# A Minibinder Along the Strand Edge of a STAS Domain

The surface covered by this binder consisted of an exposed beta strand, the loop leading into it, and a helical face running alongside. It belonged to a STAS domain-containing protein from Desulfovibrionaceae, and the binder was a miniprotein of 90 residues.

Target sequence: MRLSCPIDAADTASHGYTQIMSRIAITNRHGVLWARSDGPLGNPAALGLETAVLEAATIGRYAVSVLDLTQTPSIDSSGVGALVRLQTALATKGRRLILANPCPAVADELRLRDLHAFFQIAYDLHPDMDQEELLLASDL

Starting binder sequence: DNDLFYIGKVEGGPSILIYKDEDDDDDDEDIYRVRIDIEDIGLNEELYNFFKNKAKKMTKDKDDVTLEFKVSKKKAKEYRKKFLKIMGLQ

Computed backbone of the complex, before any changes:
């Protein structure tokens, strides 16, 4: 019934709670800020992600930031709030946020909150794309 | 444009941020800033002990510390690799 996400819940015995720990990795990929959030996206991870991405985008003056959700198995209301605040903050500086590769569970949470049109959501994005490929694939 | 790099664990884990220092007056040499945040020194003694004496600036607040560096690109890559190795994140 529930659509599968990148992190497999079948390993939930001792491993499941260890895999809940969130990690954020941010790199420059062909002039685009590429951020990947591993693990469930709710607080405190959501606030950490919001803070880290906003700071990195500001320091590097990135016009486009991608949040790679490939390793994000779920999102809750605090995570959605963090993403809304992040996109709003970037937009005040003329900068764009792309939500890339959400699993069905994450995409459904956004849709149920009527936010699927608020965010720029793209699929099949990967960090080896150059900026032109990435912008074309994300319909920018 | 710059070689920005960040990795961090949100739940009290250390983080490293590396970026090119665009404000440096040196025309010929690229200078990078590195910032390592350690939320609990006691749980991260190896990381702290390796980096503490190499930092240009240290800001300590109870059990937390921020270590700041201004280094060459080569040294920033070395610090990135060492951080990842100590954290088991290769």
């Amino acid at each position: 019934m529930r659509l599968s996400c990148p992190i497999d819940a079948a390993d939930t015995a001792s491993h499941g709670y260890t895999q809940i720990m969130s990690r954020i990795a941010i790199t420059n990929r062909h002039g685009v800020l590429w951020a990947r959030s591993d693990g469930p996206l709710g607080n405190p991870a959501a606030l950490g992600l919001e803070t880290a991405v906003l700071e990195a985008a500001t320091i590097g003056r990135y016009a486009v930031s991608v949040l790679d959700l490939t390793q994000t198995p779920s999102i809750d209301s605090s995570g959605v709030g963090a993403l809304v605040r992040l996109q709003t903050a970037l937009a005040t500086k003329g900068r764009r946020l792309i939500l890339a590769n959400p699993c069905p569970a994450v995409a459904d949470e956004l849709r149920l909150r009527d936010l699927h049109a608020f965010f720029q959501i793209a699929y099949d994005l990967h960090p080896d794309m150059d900026q032109e490929e990435l912008l074309l694939a994300s319909d920018l | 444009d710059n070689d920005l790099f960040y990795i961090g664990k949100v739940e009290g884990g250390p983080s490293i941020l590396i970026y090119k220092d665009e404000d440096d007056d040196d025309d010929d040499e690229d200078i990078y800033r590195v910032r390592i945040d350690i939320e609990d020194i006691g749980l991260n003694e190896e990381l702290y002990n390796f980096f503490k004496n190499k930092a240009k600036k240290m800001t300590k607040d109870k059990d937390d510390v921020t270590l700041e560096f201004k280094v060459s690109k080569k040294k920033a890559k070395e610090y990135r690799k060492k951080f990842l190795k100590i954290m088991g994140l290769q």

All structures here were modelled, and every effect on binding should be read as a prediction drawn from them rather than a measurement.

In the starting complex, the binder's first strand paired with the target strand, with backbone hydrogen bonds joining binder Tyr6 to target Ile26 and binder Gly8 to target Ile24. Binder Leu4, Val10, Tyr19 and Arg35 met the helical face. Each round made replacements in the working design, the best sequence found up to that point.

## The helical face and the paired strand

Round 1 put methionine in place of Arg35, on the binder's third strand. According to the prediction, this variant bound the target far worse than the working design. Arg35 had formed a salt bridge with target Glu55, whereas the variant could not be placed reliably on the target. Methionine is long and flexible but uncharged, so loss of the charge pair was a likely cause.

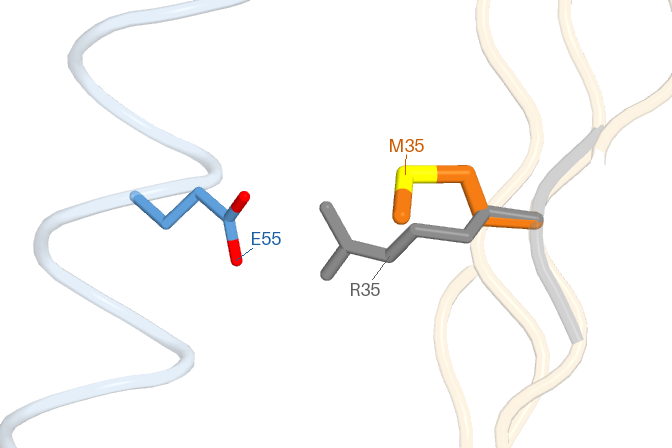
Methionine in place of binder Arg35 near target Glu55, laid onto the earlier pose, with the old side chain gray, the new one orange and target residues blue. Here and below, any dashes link polar atoms that lie close in one sampled model; the discussion ignores those that don't recur across predictions.

Round 2 combined tryptophan in place of Phe5, on the first strand, with histidine in place of Leu17, on the second. Engineered into the working design, the pair greatly loosened predicted binding. Phe5 had rested against target Thr27, and Leu17 had only grazed target Glu55 and Ile59. No dependable arrangement emerged for the variant, so the effect of the larger ring could not be separated from that of the more polar histidine.

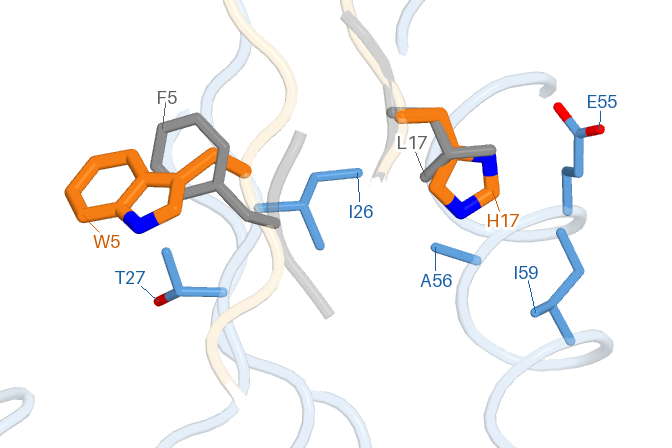
Tryptophan and histidine in place of binder Phe5 and Leu17, laid onto the earlier pose near target Thr27, Glu55 and Ile59.

Round 3 tried tyrosine in place of Arg35. Computed affinity showed a steep decline from the working design. The salt bridge to target Glu55 was no longer possible, and the binder's position became uncertain. Tyrosine can donate a hydrogen bond, but a neutral hydroxyl on a rigid ring apparently could not stand in for arginine.

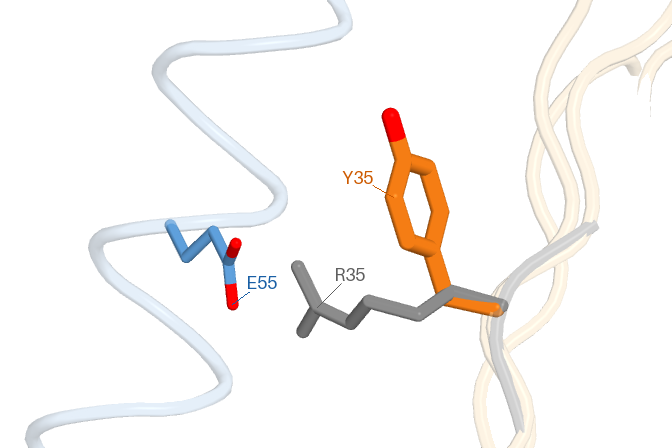
Tyrosine in place of binder Arg35, overlaid on the earlier pose beside target Glu55.

Round 4 introduced serine in place of Ile7, on the first strand. What this did to modelled binding was weaken it severely. Ile7 had lain against target Arg23 and Ala25, while the serine variant had no well-defined docking. Serine offers less nonpolar surface and favors strands less than isoleucine does, and either difference may have mattered.

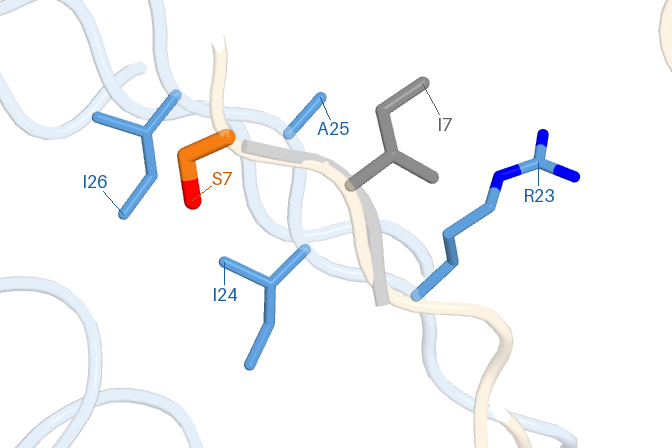
Serine in place of binder Ile7, laid onto the earlier pose along target Arg23 to Ile26.

Round 5 put histidine in place of Arg35. The variant was predicted to bind much less well than the working design. Where arginine had paired with target Glu55, there was now no trustworthy complex to inspect. Histidine is shorter and mostly uncharged at neutral pH, which probably made it a poor partner for the carboxylate.

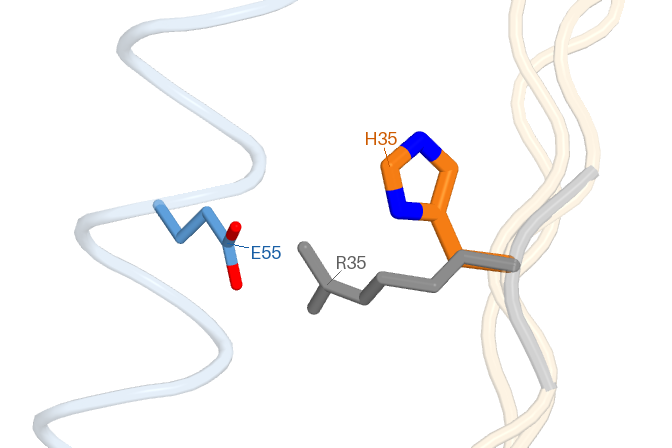
Histidine in place of binder Arg35, overlaid on the earlier pose near target Glu55.

Round 6 tested glycine in place of Arg35. Built into the working design, it sharply loosened computed binding. Glycine left no side chain to reach target Glu55, and the bound arrangement was again in doubt. Its flexibility may also have unsettled the binder's strand.

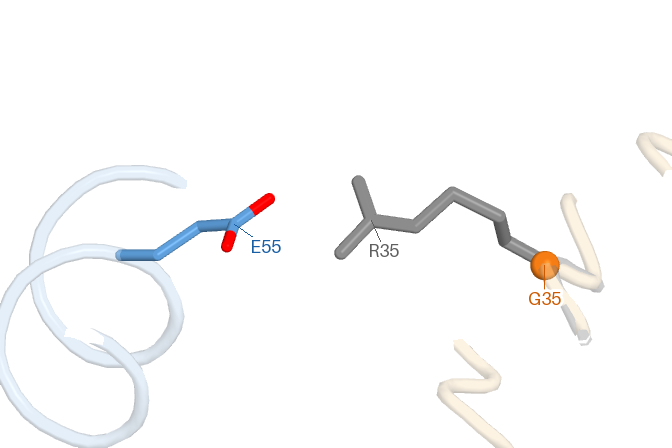
Glycine in place of binder Arg35, with target Glu55.

## The loop after the first strand and the helical face

Round 7 placed tryptophan at the loop position of binder Val10. Predicted affinity showed no real departure from the working design. Valine had nestled among target Ser22, Ile24, Pro44, Ala45 and Gly48. Tryptophan kept the backbone hydrogen bond to target Ser22 but leaned only on that residue and Ala45. Its broad ring may have made up for the contacts it gave up. Valine was retained.

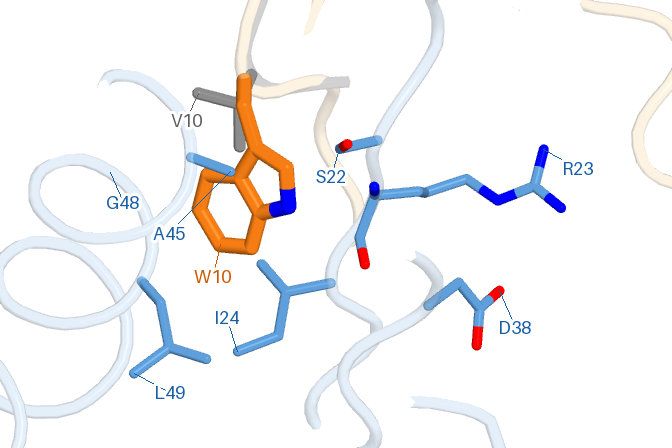
Tryptophan in place of binder Val10, among target Ser22, Ile24, Ala45 and Gly48.

Round 8 put asparagine in place of Arg35. Its predicted effect on binding was to weaken it. Asn35 made no lasting contact with the target, consistent with a short, neutral amide being unable to replace the salt bridge to target Glu55. The contacts did not explain why this loss was milder than the others at this position. The starting sequence remained the working design.

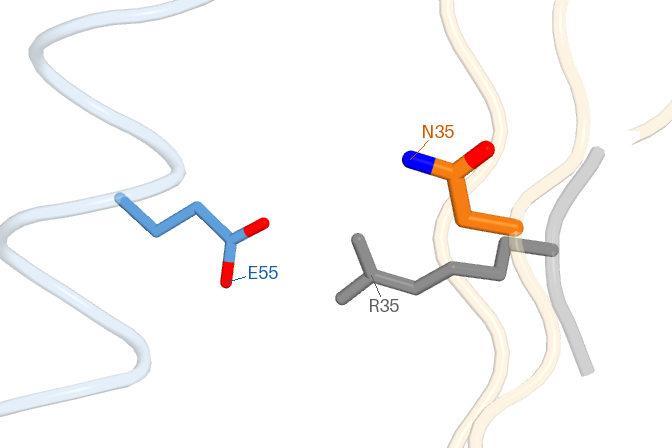
Asparagine in place of binder Arg35, with target Glu55.

Round 9 introduced proline in place of Val10. According to the prediction, the variant bound better than the working design. Pro10 sat against target Ser22, Arg23, Ile24 and Ala45, without valine's contacts to target Pro44 and Gly48 or its backbone hydrogen bond to Ser22. Binder Leu89 also drew away from target Arg23. Proline has no amide hydrogen to donate, but its ring restricts the backbone, and a loop held in a suitable shape may have outweighed these losses. Pro10 was carried forward.

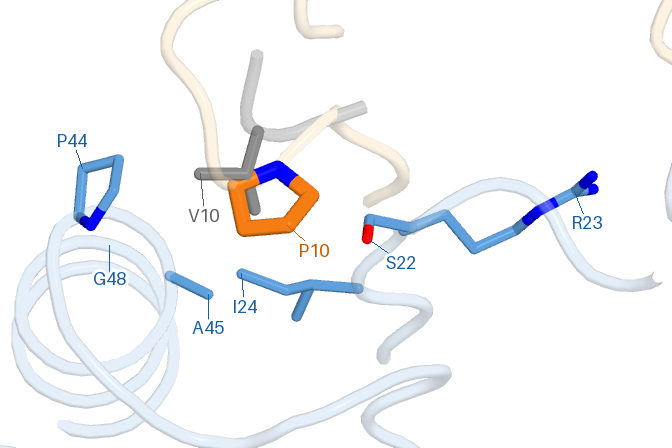
Proline in place of binder Val10, near target Ser22, Arg23, Ile24 and Ala45.

## The scaffold behind the interface

Round 10 paired glutamate in place of Asp30, in a binder loop, with methionine in place of Leu67, on the fifth strand. Engineered into the working design, they roughly preserved predicted binding. Neither position engaged the target steadily before or after, although binder Leu89 regained its contact with target Arg23. Both replacements were chemically conservative, and neither was kept.

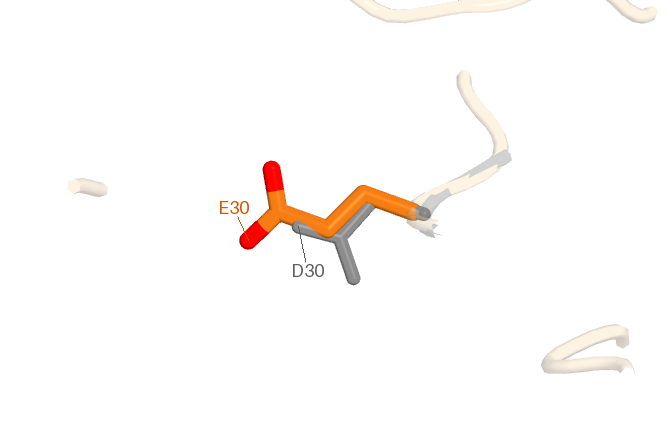
Glutamate in place of binder Asp30, with no target residue close enough to draw.

Round 11 put aspartate in place of Asn53, in the binder's first helix, and serine in place of Asp64, on its fifth strand. Computed affinity stayed about level with the working design. Old and new residues alike lacked any persistent target contact, so moving a negative charge between these sites seemed to matter little. The pair was set aside.

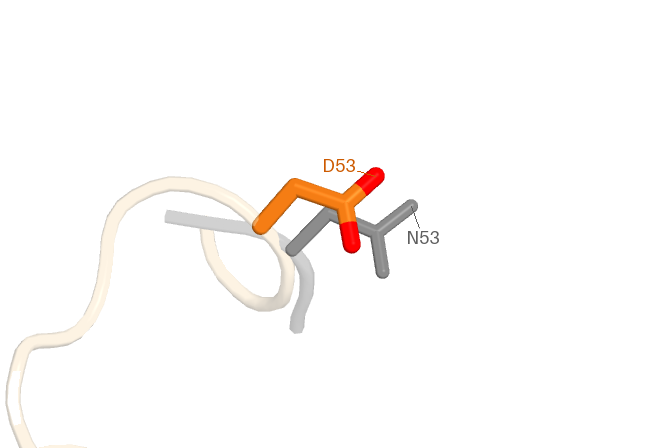
Aspartate in place of binder Asn53, with no target residue within drawing range.

## The first strand and its flanking loops

Round 12 combined alanine in place of Gly8, on the first strand, with glutamine in place of Leu89, near the binder's C terminus. What they did to predicted binding was weaken it greatly. Gly8 had shared a backbone hydrogen bond with target Ile24, and Leu89 had merely brushed target Arg23. The variant found no convincing position. An added methyl group could have crowded the paired strands, but the alanine was never tested alone.

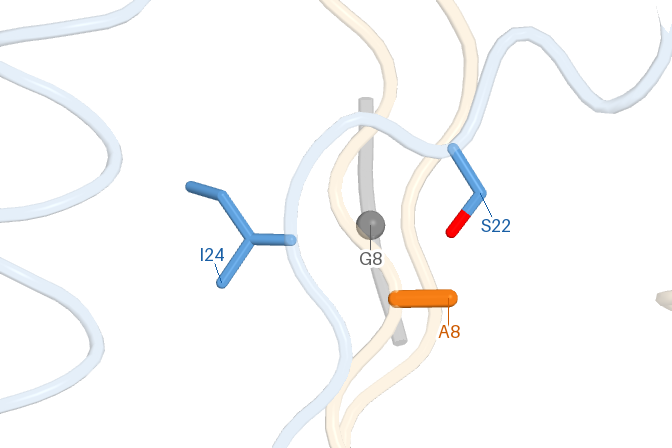
Alanine in place of binder Gly8, beside target Ser22 and Ile24.

Round 13 put leucine in place of both Lys9, on the first strand, and Gly12, in the following loop. The variant was predicted to bind far better than the working design. Lys9 had only skimmed target Ser22 and Arg23, whereas Leu9 settled against Arg23. Gly12 had had no steady partner, whereas Leu12 met target Met21.

Nearby, binder Glu11 came to lie against target Ser22 and hydrogen bonded to its backbone. Binder Pro10 traded target Arg23 for Pro44, and binder Leu4 lost a backbone hydrogen bond with target Asn28. Removing a positive charge beside arginine and covering an exposed methionine were both plausible benefits, though their shares could not be separated. Both leucines joined the working design.

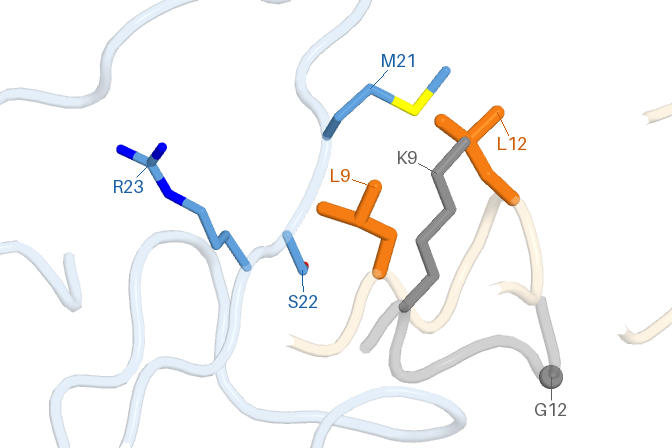
Leucines in place of binder Lys9 and Gly12, with target Met21, Ser22 and Arg23.

Round 14 tried alanine in place of Leu4, just before the first strand, with methionine in place of Leu9. Introduced into the working design, they loosened modelled binding by a wide margin. Leu4 had covered target Ala56 and Ile59. Ala4 instead touched target Tyr62 and made a backbone hydrogen bond with target Asn28. Met9 gave up target Arg23 and scarcely reached Ser22.

Binder Leu89 also left target Arg23, while binder Asn2 gained contacts with target Gly60 and Tyr62. The new interactions apparently did not repay the lost leucine packing, although neither replacement could be blamed alone. Both were discarded.

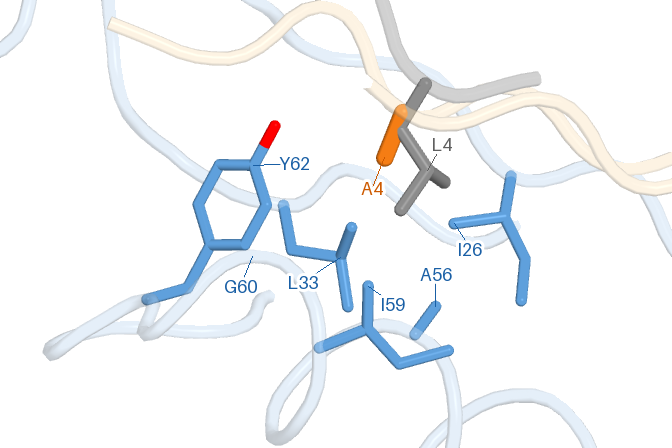
Alanine in place of binder Leu4, near target Ala56, Ile59, Gly60 and Tyr62.

Round 15 put glutamate in place of Leu4 and isoleucine in place of Phe5. Expected affinity fell far below that of the working design, and the binder shifted on the target. Position 4 left target Ala56 and Ile59 for a salt bridge with target Arg23. Position 5 moved from target Thr27 to Ile26, where it packed and formed a backbone hydrogen bond.

Binder Asn2 and Asp3 now paired with the backbone of target Asn28, but binder Ile7 lost target Arg23 and Ala25, and binder Leu89 lost Arg23 too. This suggested a slipped strand register, perhaps because glutamate suited the nonpolar patch poorly, although the isoleucine may also have contributed. Neither was kept.

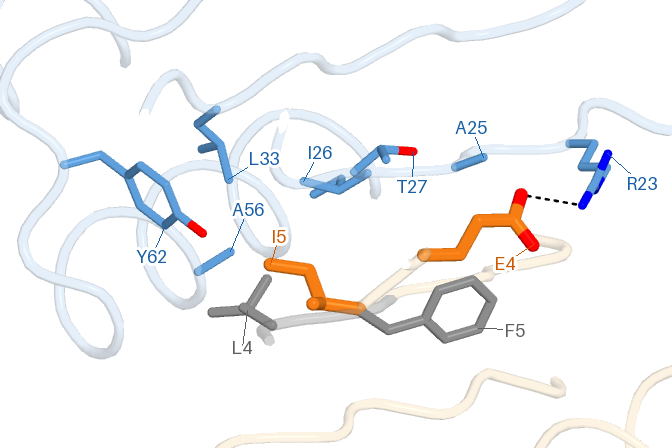
Glutamate and isoleucine in place of binder Leu4 and Phe5, with the old binder laid onto the new pose near target Arg23, Ile26, Thr27 and Ala56.

Round 16 introduced aspartate in place of Pro10. Its effect on predicted binding was to weaken it drastically. Proline had fitted against target Ser22, Ile24, Pro44 and Ala45. Aspartate restored the backbone hydrogen bond to Ser22 but packed against that residue alone. Binder Glu11 lost its hydrogen bonds to target Ser22, and binder Ile7 parted from target Arg23. This largely nonpolar site had accepted valine, tryptophan and proline, so it probably disfavored a carboxylate. Proline stayed.

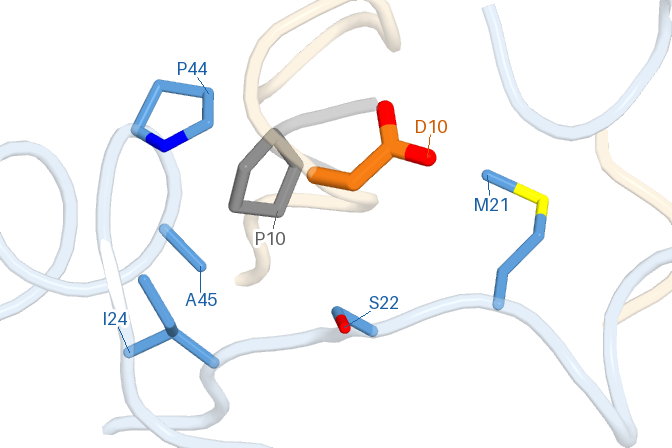
Aspartate in place of binder Pro10, among target Ser22, Ile24, Pro44 and Ala45.

## The interface as a whole

The best design overall came from round 13 and carried Leu9, Pro10 and Leu12. It was predicted to bind far better than the starting design, and its interface was modelled with confidence.

Final binder sequence: DNDLFYIGLPELGPSILIYKDEDDDDDDEDIYRVRIDIEDIGLNEELYNFFKNKAKKMTKDKDDVTLEFKVSKKKAKEYRKKFLKIMGLQ

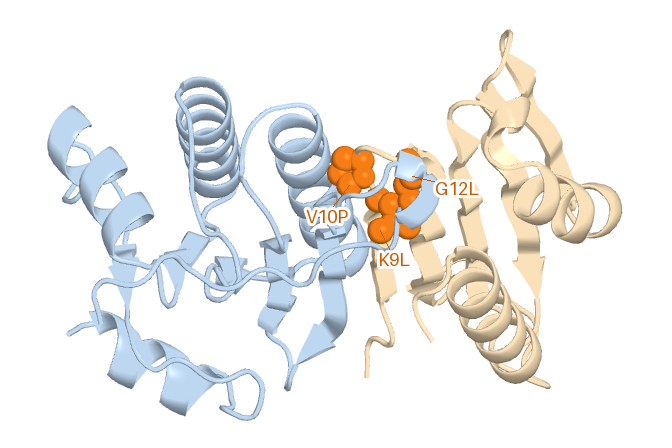
The final complex, with the target pale blue, the binder pale orange and side chains that differ from the start as orange spheres.

The predictions favored a binder that paired with target Ile26 and Ile24 through the backbone of its Tyr6 and Gly8, with a nonpolar side chain at position 7 over target Arg23 and Ala25. On the helical face, they favored arginine at binder position 35, opposite target Glu55, over every alternative tried. In the binder's loop region, they favored proline at position 10 and, as a pair, leucines at 9 and 12 against target Arg23 and Met21. Binder Leu4, Phe5 and Gly8 also seemed worth keeping, though that evidence came only from paired replacements, and Tyr6 and Tyr19 were never varied.

The changes to avoid, by these predictions, were removing the arginine at binder position 35, putting serine at 7 or a negative charge at 10, and giving up nonpolar packing around the first strand in exchange for new hydrogen bonds or a salt bridge.